User: How does this 73-residue minibinder sit on its target, a KaiB domain-containing protein from Hyphomicrobiales?

Target: MMALSNNAEERGCDRHILELYVAGDNLSSRRAIDNLDEIVSRLASRPDDVVVVDVRRDPKAAFSRQIFATPSLVSIRAGRRILIVGDLSDRDAVVERLSL

Starting design: NEILLKYIERLERALKNLLSKEDKEELKKIKKKLEESGDSGTDEIYLEFVEFVSYLAEKYKNDKDFAPFLQSQ

Backbone model:
Amino acid sequence: MMALSNNAEERGCDRHILELYVAGDNLSSRRAIDNLDEIVSRLASRPDDVVVVDVRRDPKAAFSRQIFATPSLVSIRAGRRILIVGDLSDRDAVVERLSL
Amino acid sequence: NEILLKYIERLERALKNLLSKEDKEELKKIKKKLEESGDSGTDEIYLEFVEFVSYLAEKYKNDKDFAPFLQSQ
Repeated sequence: MMALSNNAEERGCDRHILELYVAGDNLSSRRAIDNLDEIVSRLASRPDDVVVVDVRRDPKAAFSRQIFATPSLVSIRAGRRILIVGDLSDRDAVVERLSL
Repeated sequence: NEILLKYIERLERALKNLLSKEDKEELKKIKKKLEESGDSGTDEIYLEFVEFVSYLAEKYKNDKDFAPFLQSQ
């Protein structure tokens, strides 16, 4: 009984979600998206979800995540939230932060 | 609007000696709009604020006080 509960919690608790918040389709947004693609390819474990959210199209979703600057990357894993503000240009630093 | 106003107050306290006079004035204008708005206008003011903070983030990206503030939120 506990083994089944542990398996469900392990799967749910170890889930890794990446959300990239951008404001419109501009050069800054495209740079962030390109950098994120590279960063994801360099992670030891593939994230379960990687999504791009346009704050102008869905301000309520962005507000619920307390996004106050764009572009911004939110990483949610095992109940921990990591916020990385900027276009993710220092890809090595981002990979390191997401690996901790 | 209370979450947004609290964030603005933290921004003002953390960075009062860093922000230029023009940046402080713009922040005060946005804060005033939030205080005067009802719930129905908040999405537009929120987007205006996001655009402004994004501008600040780029302008002060190398500042030792501002960058940690943004990343800690």

Reply: It rests mainly on its third helix. There, binder Tyr46 lies against target Pro59, Ala62, Phe63 and Phe68 and hydrogen-bonds to the backbone of Phe63 and Ile67. Binder Asp43 forms a salt bridge with target Lys60, and binder Ser54 hydrogen-bonds to target Thr70. Binder Leu4, Tyr7, Phe49, Val50 and Val53 surround target Phe68, while Leu70 and Gln71 in the fourth helix meet a target strand at Val85.

All structures and binding effects here are computed by a model, not measured. Mutations are in the binder, and each mutant is compared with the reference, the best design so far.

User: What happens with p.Leu4Tyr, p.Tyr46Leu and p.Gln73Tyr?

Reply: The modelled interaction gets much weaker. Leucine at binder position 46 touches only target Phe63 and cannot make tyrosine's hydrogen bonds. Binder Tyr4 adds target Phe63, and Tyr73 trades a backbone hydrogen bond with target Arg81 for contact with Phe68. Losing Tyr46 is the likeliest cause, though it is not isolated.

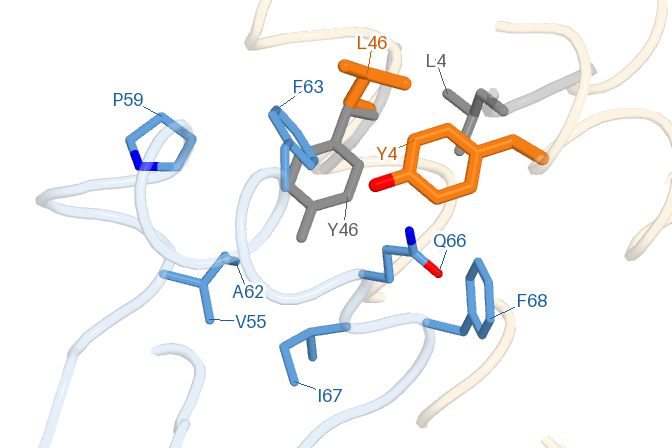
Close-up of p.Tyr46Leu and p.Leu4Tyr, with old side chains gray, new ones orange and target residues, including Phe63 and Phe68, blue. Here and below, any dashes link polar atoms that lie close in one sampled model; the description keeps to bonds found in a majority of the models.

User: And p.Leu4Phe, p.Tyr46Trp and p.Gln73Met at the same positions?

Reply: This mutant is a poorer predicted binder. Binder Trp46 keeps the hydrogen bond to target Ile67 but loses the one to Phe63, along with the Pro59 contact. Binder Phe4 finds no lasting partner, Met73 leaves target Arg81 for Phe68, and the salt bridge to target Lys60 disappears. The larger rings may fit this surface less well.

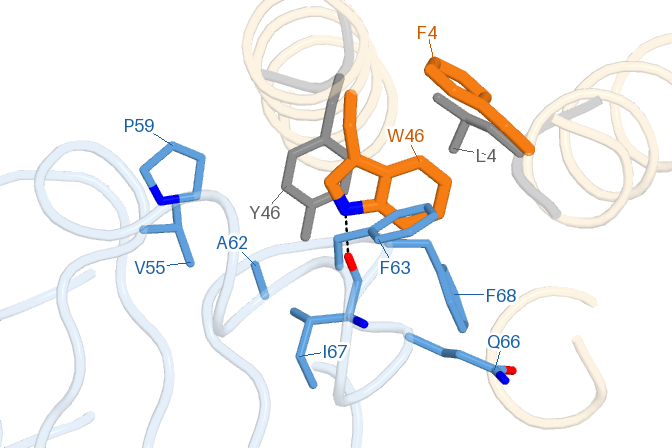
Mutations p.Tyr46Trp and p.Leu4Phe beside target Pro59, Phe63, Ile67 and Phe68.

User: What does p.Leu47Phe do alone?

Reply: It is predicted to impair binding. In the third helix, phenylalanine touches target Val55, Arg56 and Pro59 just as leucine does, but binder Asp43 loses its salt bridge to target Lys60. The extra bulk may nudge the helix, at a cost that small packing gains nearby do not repay.

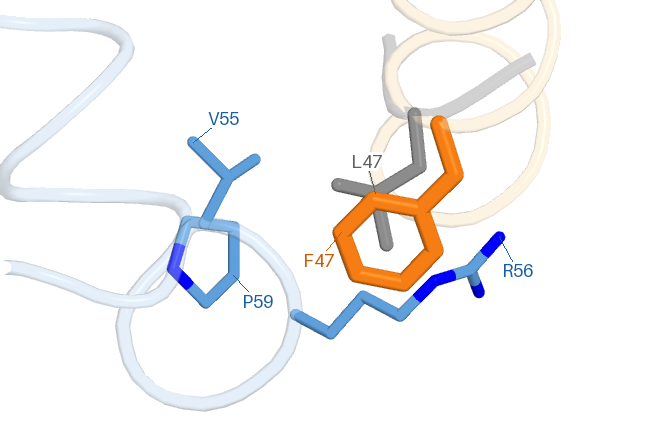
Mutation p.Leu47Phe with target Val55, Arg56 and Pro59.

User: How about p.Glu51Asp, p.Val53Ala and p.Gln71Glu?

Reply: The modelled interaction gets stronger, and this mutant becomes the reference. Binder Glu71 keeps glutamine's packing and hydrogen bond at target Val85, adds contact with Leu83 and Ile84, and forms a salt bridge with Arg97. Binder Asp51 pairs with target Arg56, where Glu51 has no steady partner, and binder Ala53 touches target Ala69 in place of Phe68. Matching acids to arginines plausibly helps, but the gain belongs to the three mutations together.

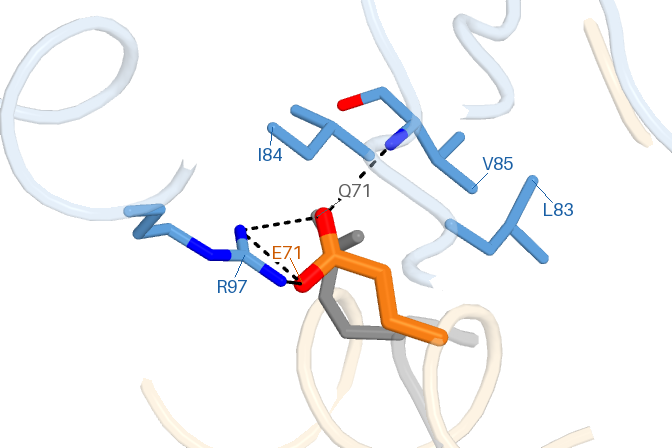
Mutation p.Gln71Glu with target Leu83, Ile84, Val85 and Arg97.

User: What follows from p.Asn17Gly, p.Asp43Leu and p.Phe66Leu?

Reply: The combination is predicted to be deleterious. Binder Leu43 lies against target Lys60 and Phe63, giving up aspartate's salt bridge and its contact with target Pro59. Binder positions 17 and 66 have no steady target contact, although glycine can destabilize a helix. The cost could come from either the interface or the binder's own fold.

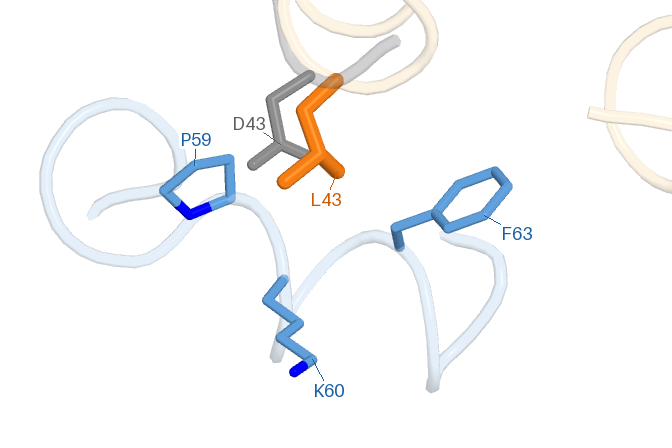
Mutation p.Asp43Leu with target Pro59, Lys60 and Phe63.

User: And p.Tyr46Phe with p.Glu58Thr and p.Leu70Phe?

Reply: This is a far poorer predicted binder. Binder Phe46 preserves the ring's packing but, lacking the hydroxyl, loses the hydrogen bonds to the target backbone at Phe63 and Ile67. Binder position 70 shifts from target Val85 to Ala69, and position 58 loses a glancing contact with target Arg31. This suggests the hydroxyl matters, though the other mutations may contribute.

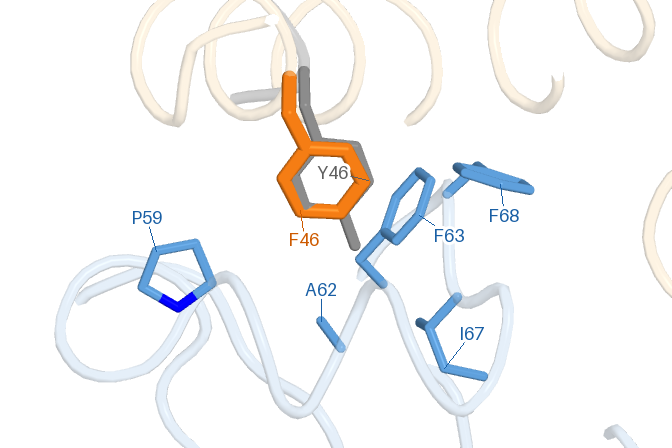
Mutation p.Tyr46Phe among target Pro59, Ala62, Phe63, Ile67 and Phe68.

User: How do p.Ile3Leu, p.Phe49Leu and p.Glu71Ser fare?

Reply: The mutant is inferior by the score. Binder Ser71 only grazes the target strand and Arg97, losing glutamate's hydrogen bond and salt bridge. Binder Leu49 largely withdraws from target Phe68, while position 3 still meets target Phe63. The smaller side chains at 49 and 71 probably fall short of their partners.

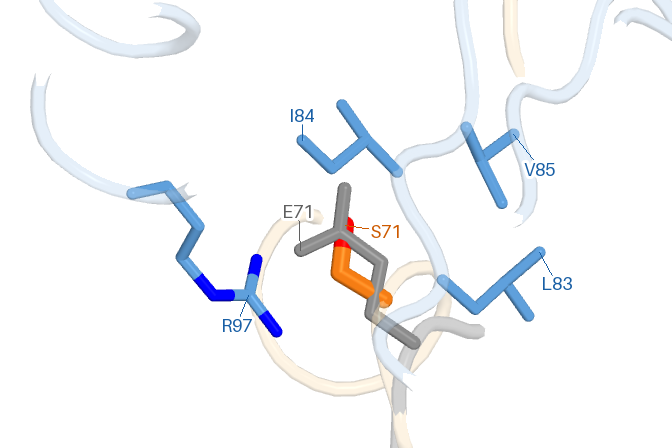
Mutation p.Glu71Ser near target Leu83, Ile84, Val85 and Arg97.

User: What about p.Asp43Ser, p.Leu70Tyr and p.Glu71Arg?

Reply: They are predicted to impair binding severely. Binder Arg71 puts a positive charge near target Arg97, replacing attraction with likely repulsion. Binder Ser43 keeps target Pro59 but loses the salt bridge to Lys60. Binder Tyr70 retains target Val85 and adds Ala69, which apparently cannot offset the broken charge pairs.

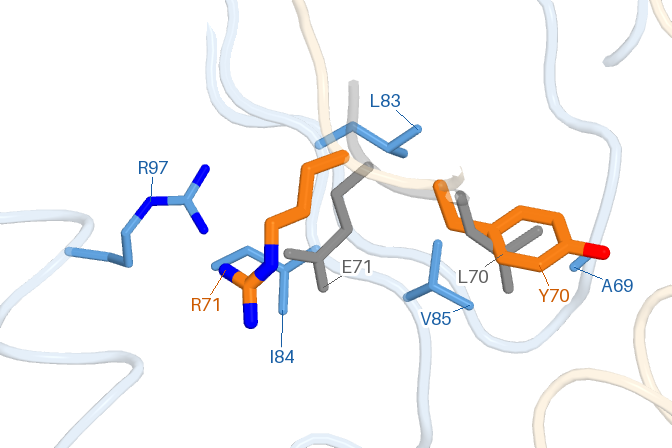
Mutations p.Glu71Arg and p.Leu70Tyr with target Ala69, Val85 and Arg97.

User: What is the result of p.Leu4Ile, p.Ser54Asp and p.Leu70Gln?

Reply: The modelled interaction becomes much weaker. The mutated residues keep their respective target partners, Phe68, Thr70 and Val85, yet binder Glu71 loses its packing against target Leu83 and Ile84 and its hydrogen bond to Val85. Polar glutamine may seat the fourth helix less well, and confining a charge at binder position 54 may also be costly.

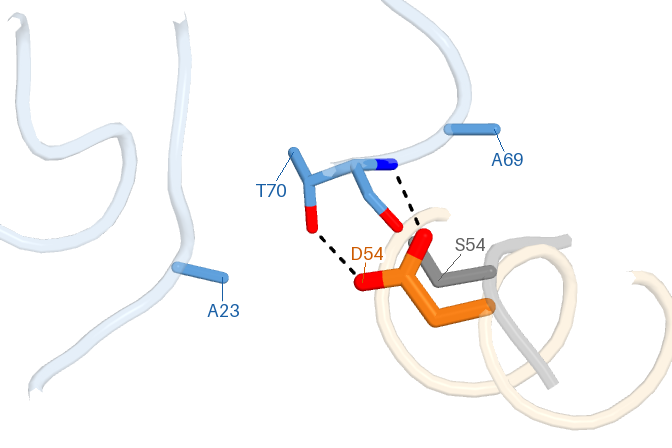
Mutation p.Ser54Asp with target Ala23, Ala69 and Thr70.

User: And p.Tyr7Leu by itself?

Reply: It is predicted to be deleterious. This first-helix position leaves target Phe68 for Gln66, and binder Leu4 and Tyr46 also lose touch with target Phe68. The tyrosine therefore seems to help hold the whole cluster around that ring.

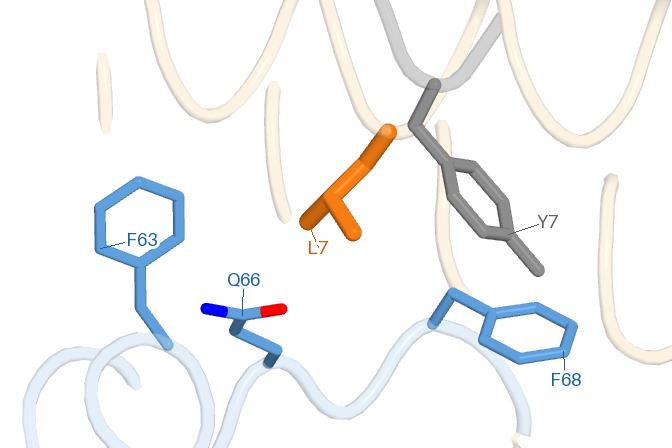
Mutation p.Tyr7Leu with target Phe63, Gln66 and Phe68.

User: What does p.Glu71Gly do?

Reply: It gives a much poorer predicted binder. Glycine merely brushes target Leu83, so the strand packing, the hydrogen bond to Val85 and the salt bridge to Arg97 are gone. This lone mutation shows how much the prediction depends on binder Glu71, though glycine may also loosen the helix.

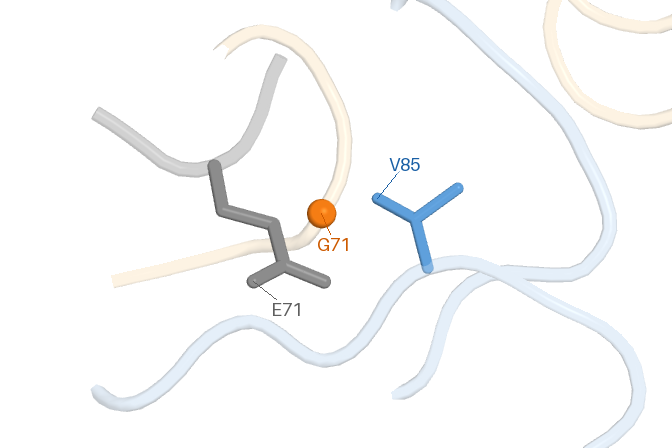
Mutation p.Glu71Gly near target Val85, with the old binder laid onto the new pose.

User: How does p.Ala67Met turn out?

Reply: It is predicted to improve binding, and the mutant is carried forward as the reference. Alanine makes no steady contact from this spot in the fourth helix, whereas methionine reaches target Val85. Its long, flexible side chain probably extends the hydrophobic patch formed with binder Leu70.

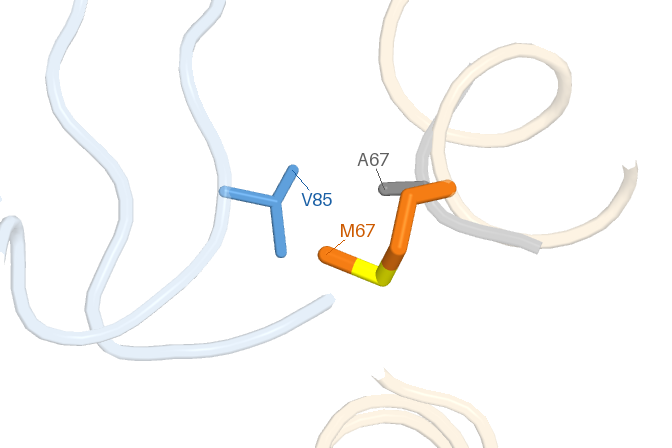
Mutation p.Ala67Met with target Val85.

User: What about p.Asn1Ser?

Reply: It is predicted to be neutral, so the reference stays. Asparagine has no lasting partner and serine only skims target Phe63, probably too little to matter at a chain end.

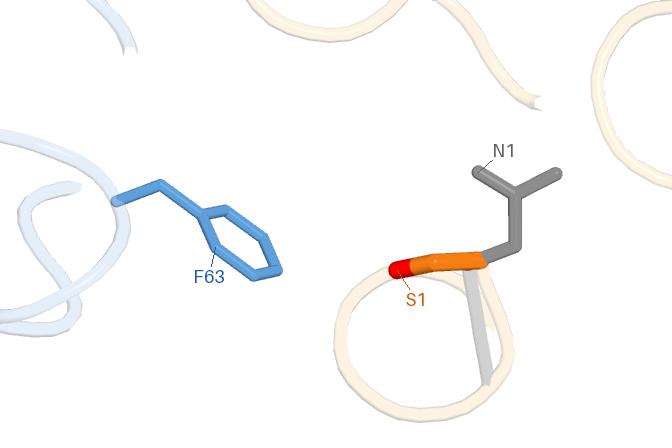
Mutation p.Asn1Ser near target Phe63.

User: And p.Leu18Val, p.Asp43Leu and p.Gln73Asn together?

Reply: Predicted binding is about the same, and they are not kept. Binder Leu43 again gives up the salt bridge, but this time touches target Pro59 as well as Lys60 and Phe63. Binder Asn73 turns faint contacts with target Gln66 and Arg81 into hydrogen bonds and meets Phe68, while binder position 18 stays off the interface. Gains may balance losses, so that salt bridge appears replaceable in some settings.

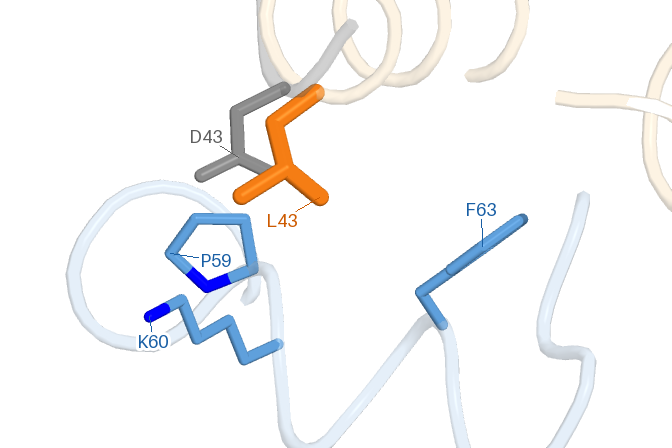
Mutation p.Asp43Leu beside target Pro59, Lys60 and Phe63.

User: What does the charge reversal p.Lys33Glu do?

Reply: The modelled interaction is essentially unchanged, and the reference stands. Neither side chain engages the target from this second-helix position, which likely explains why its charge matters little.

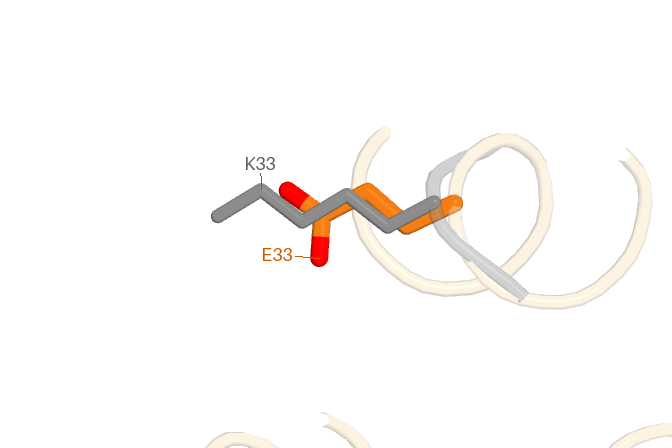
Mutation p.Lys33Glu, with no target residue close enough to draw.

User: And p.Glu2Pro?

Reply: This is also predicted to be neutral and is not kept. Neither residue has a steady target contact, and proline is often tolerated at the start of a helix, as it seems to be here.

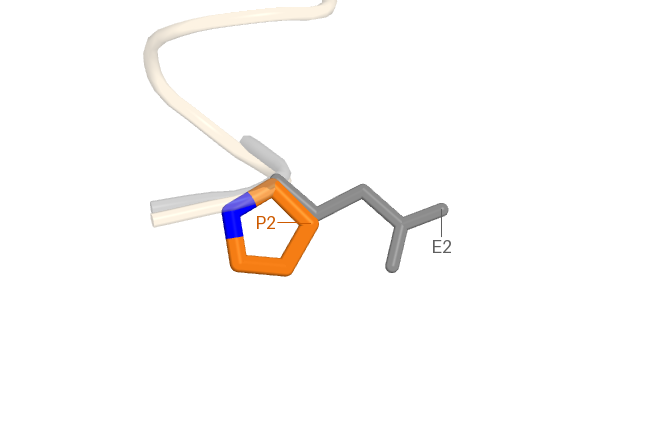
Mutation p.Glu2Pro, with no target residue near enough to show.

User: Which design is best overall?

Reply: It carries p.Glu51Asp, p.Val53Ala, p.Ala67Met and p.Gln71Glu, and is a far better predicted binder than the start, with a confidently modelled interface.

Final design: NEILLKYIERLERALKNLLSKEDKEELKKIKKKLEESGDSGTDEIYLEFVDFASYLAEKYKNDKDFMPFLESQ

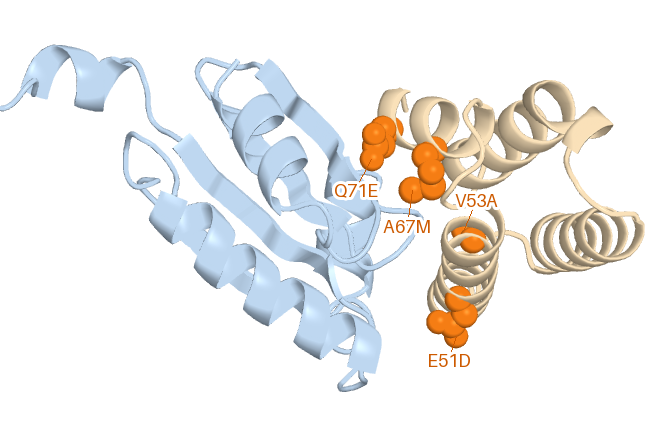
The final complex, with the target pale blue, the binder pale orange and side chains that differ from the start as orange spheres.

User: What does this target want from a binder?

Reply: The predictions favor holding two patches. Around target Phe63 and Phe68, they favor tyrosine at binder position 46, offering both a ring and a hydroxyl, supported by Tyr7 and probably Phe49, with leucine preferred to phenylalanine at 47. Along the target strand at Val85, they favor binder Met67, probably Leu70, and Glu71, which both bonds to the backbone and pairs with target Arg97. Binder Asp43, Asp51 and Ser54 add polar links to target Lys60, Arg56 and Thr70, though their separate worth is untested.

The predictions argue against leucine at binder position 7 and against a short or positive side chain at 71. Replacing Tyr46 or Leu70 also looks risky, although that evidence comes only from combined mutations. Binder positions 1, 2 and 33 tolerate the substitutions tried, with no predicted gain.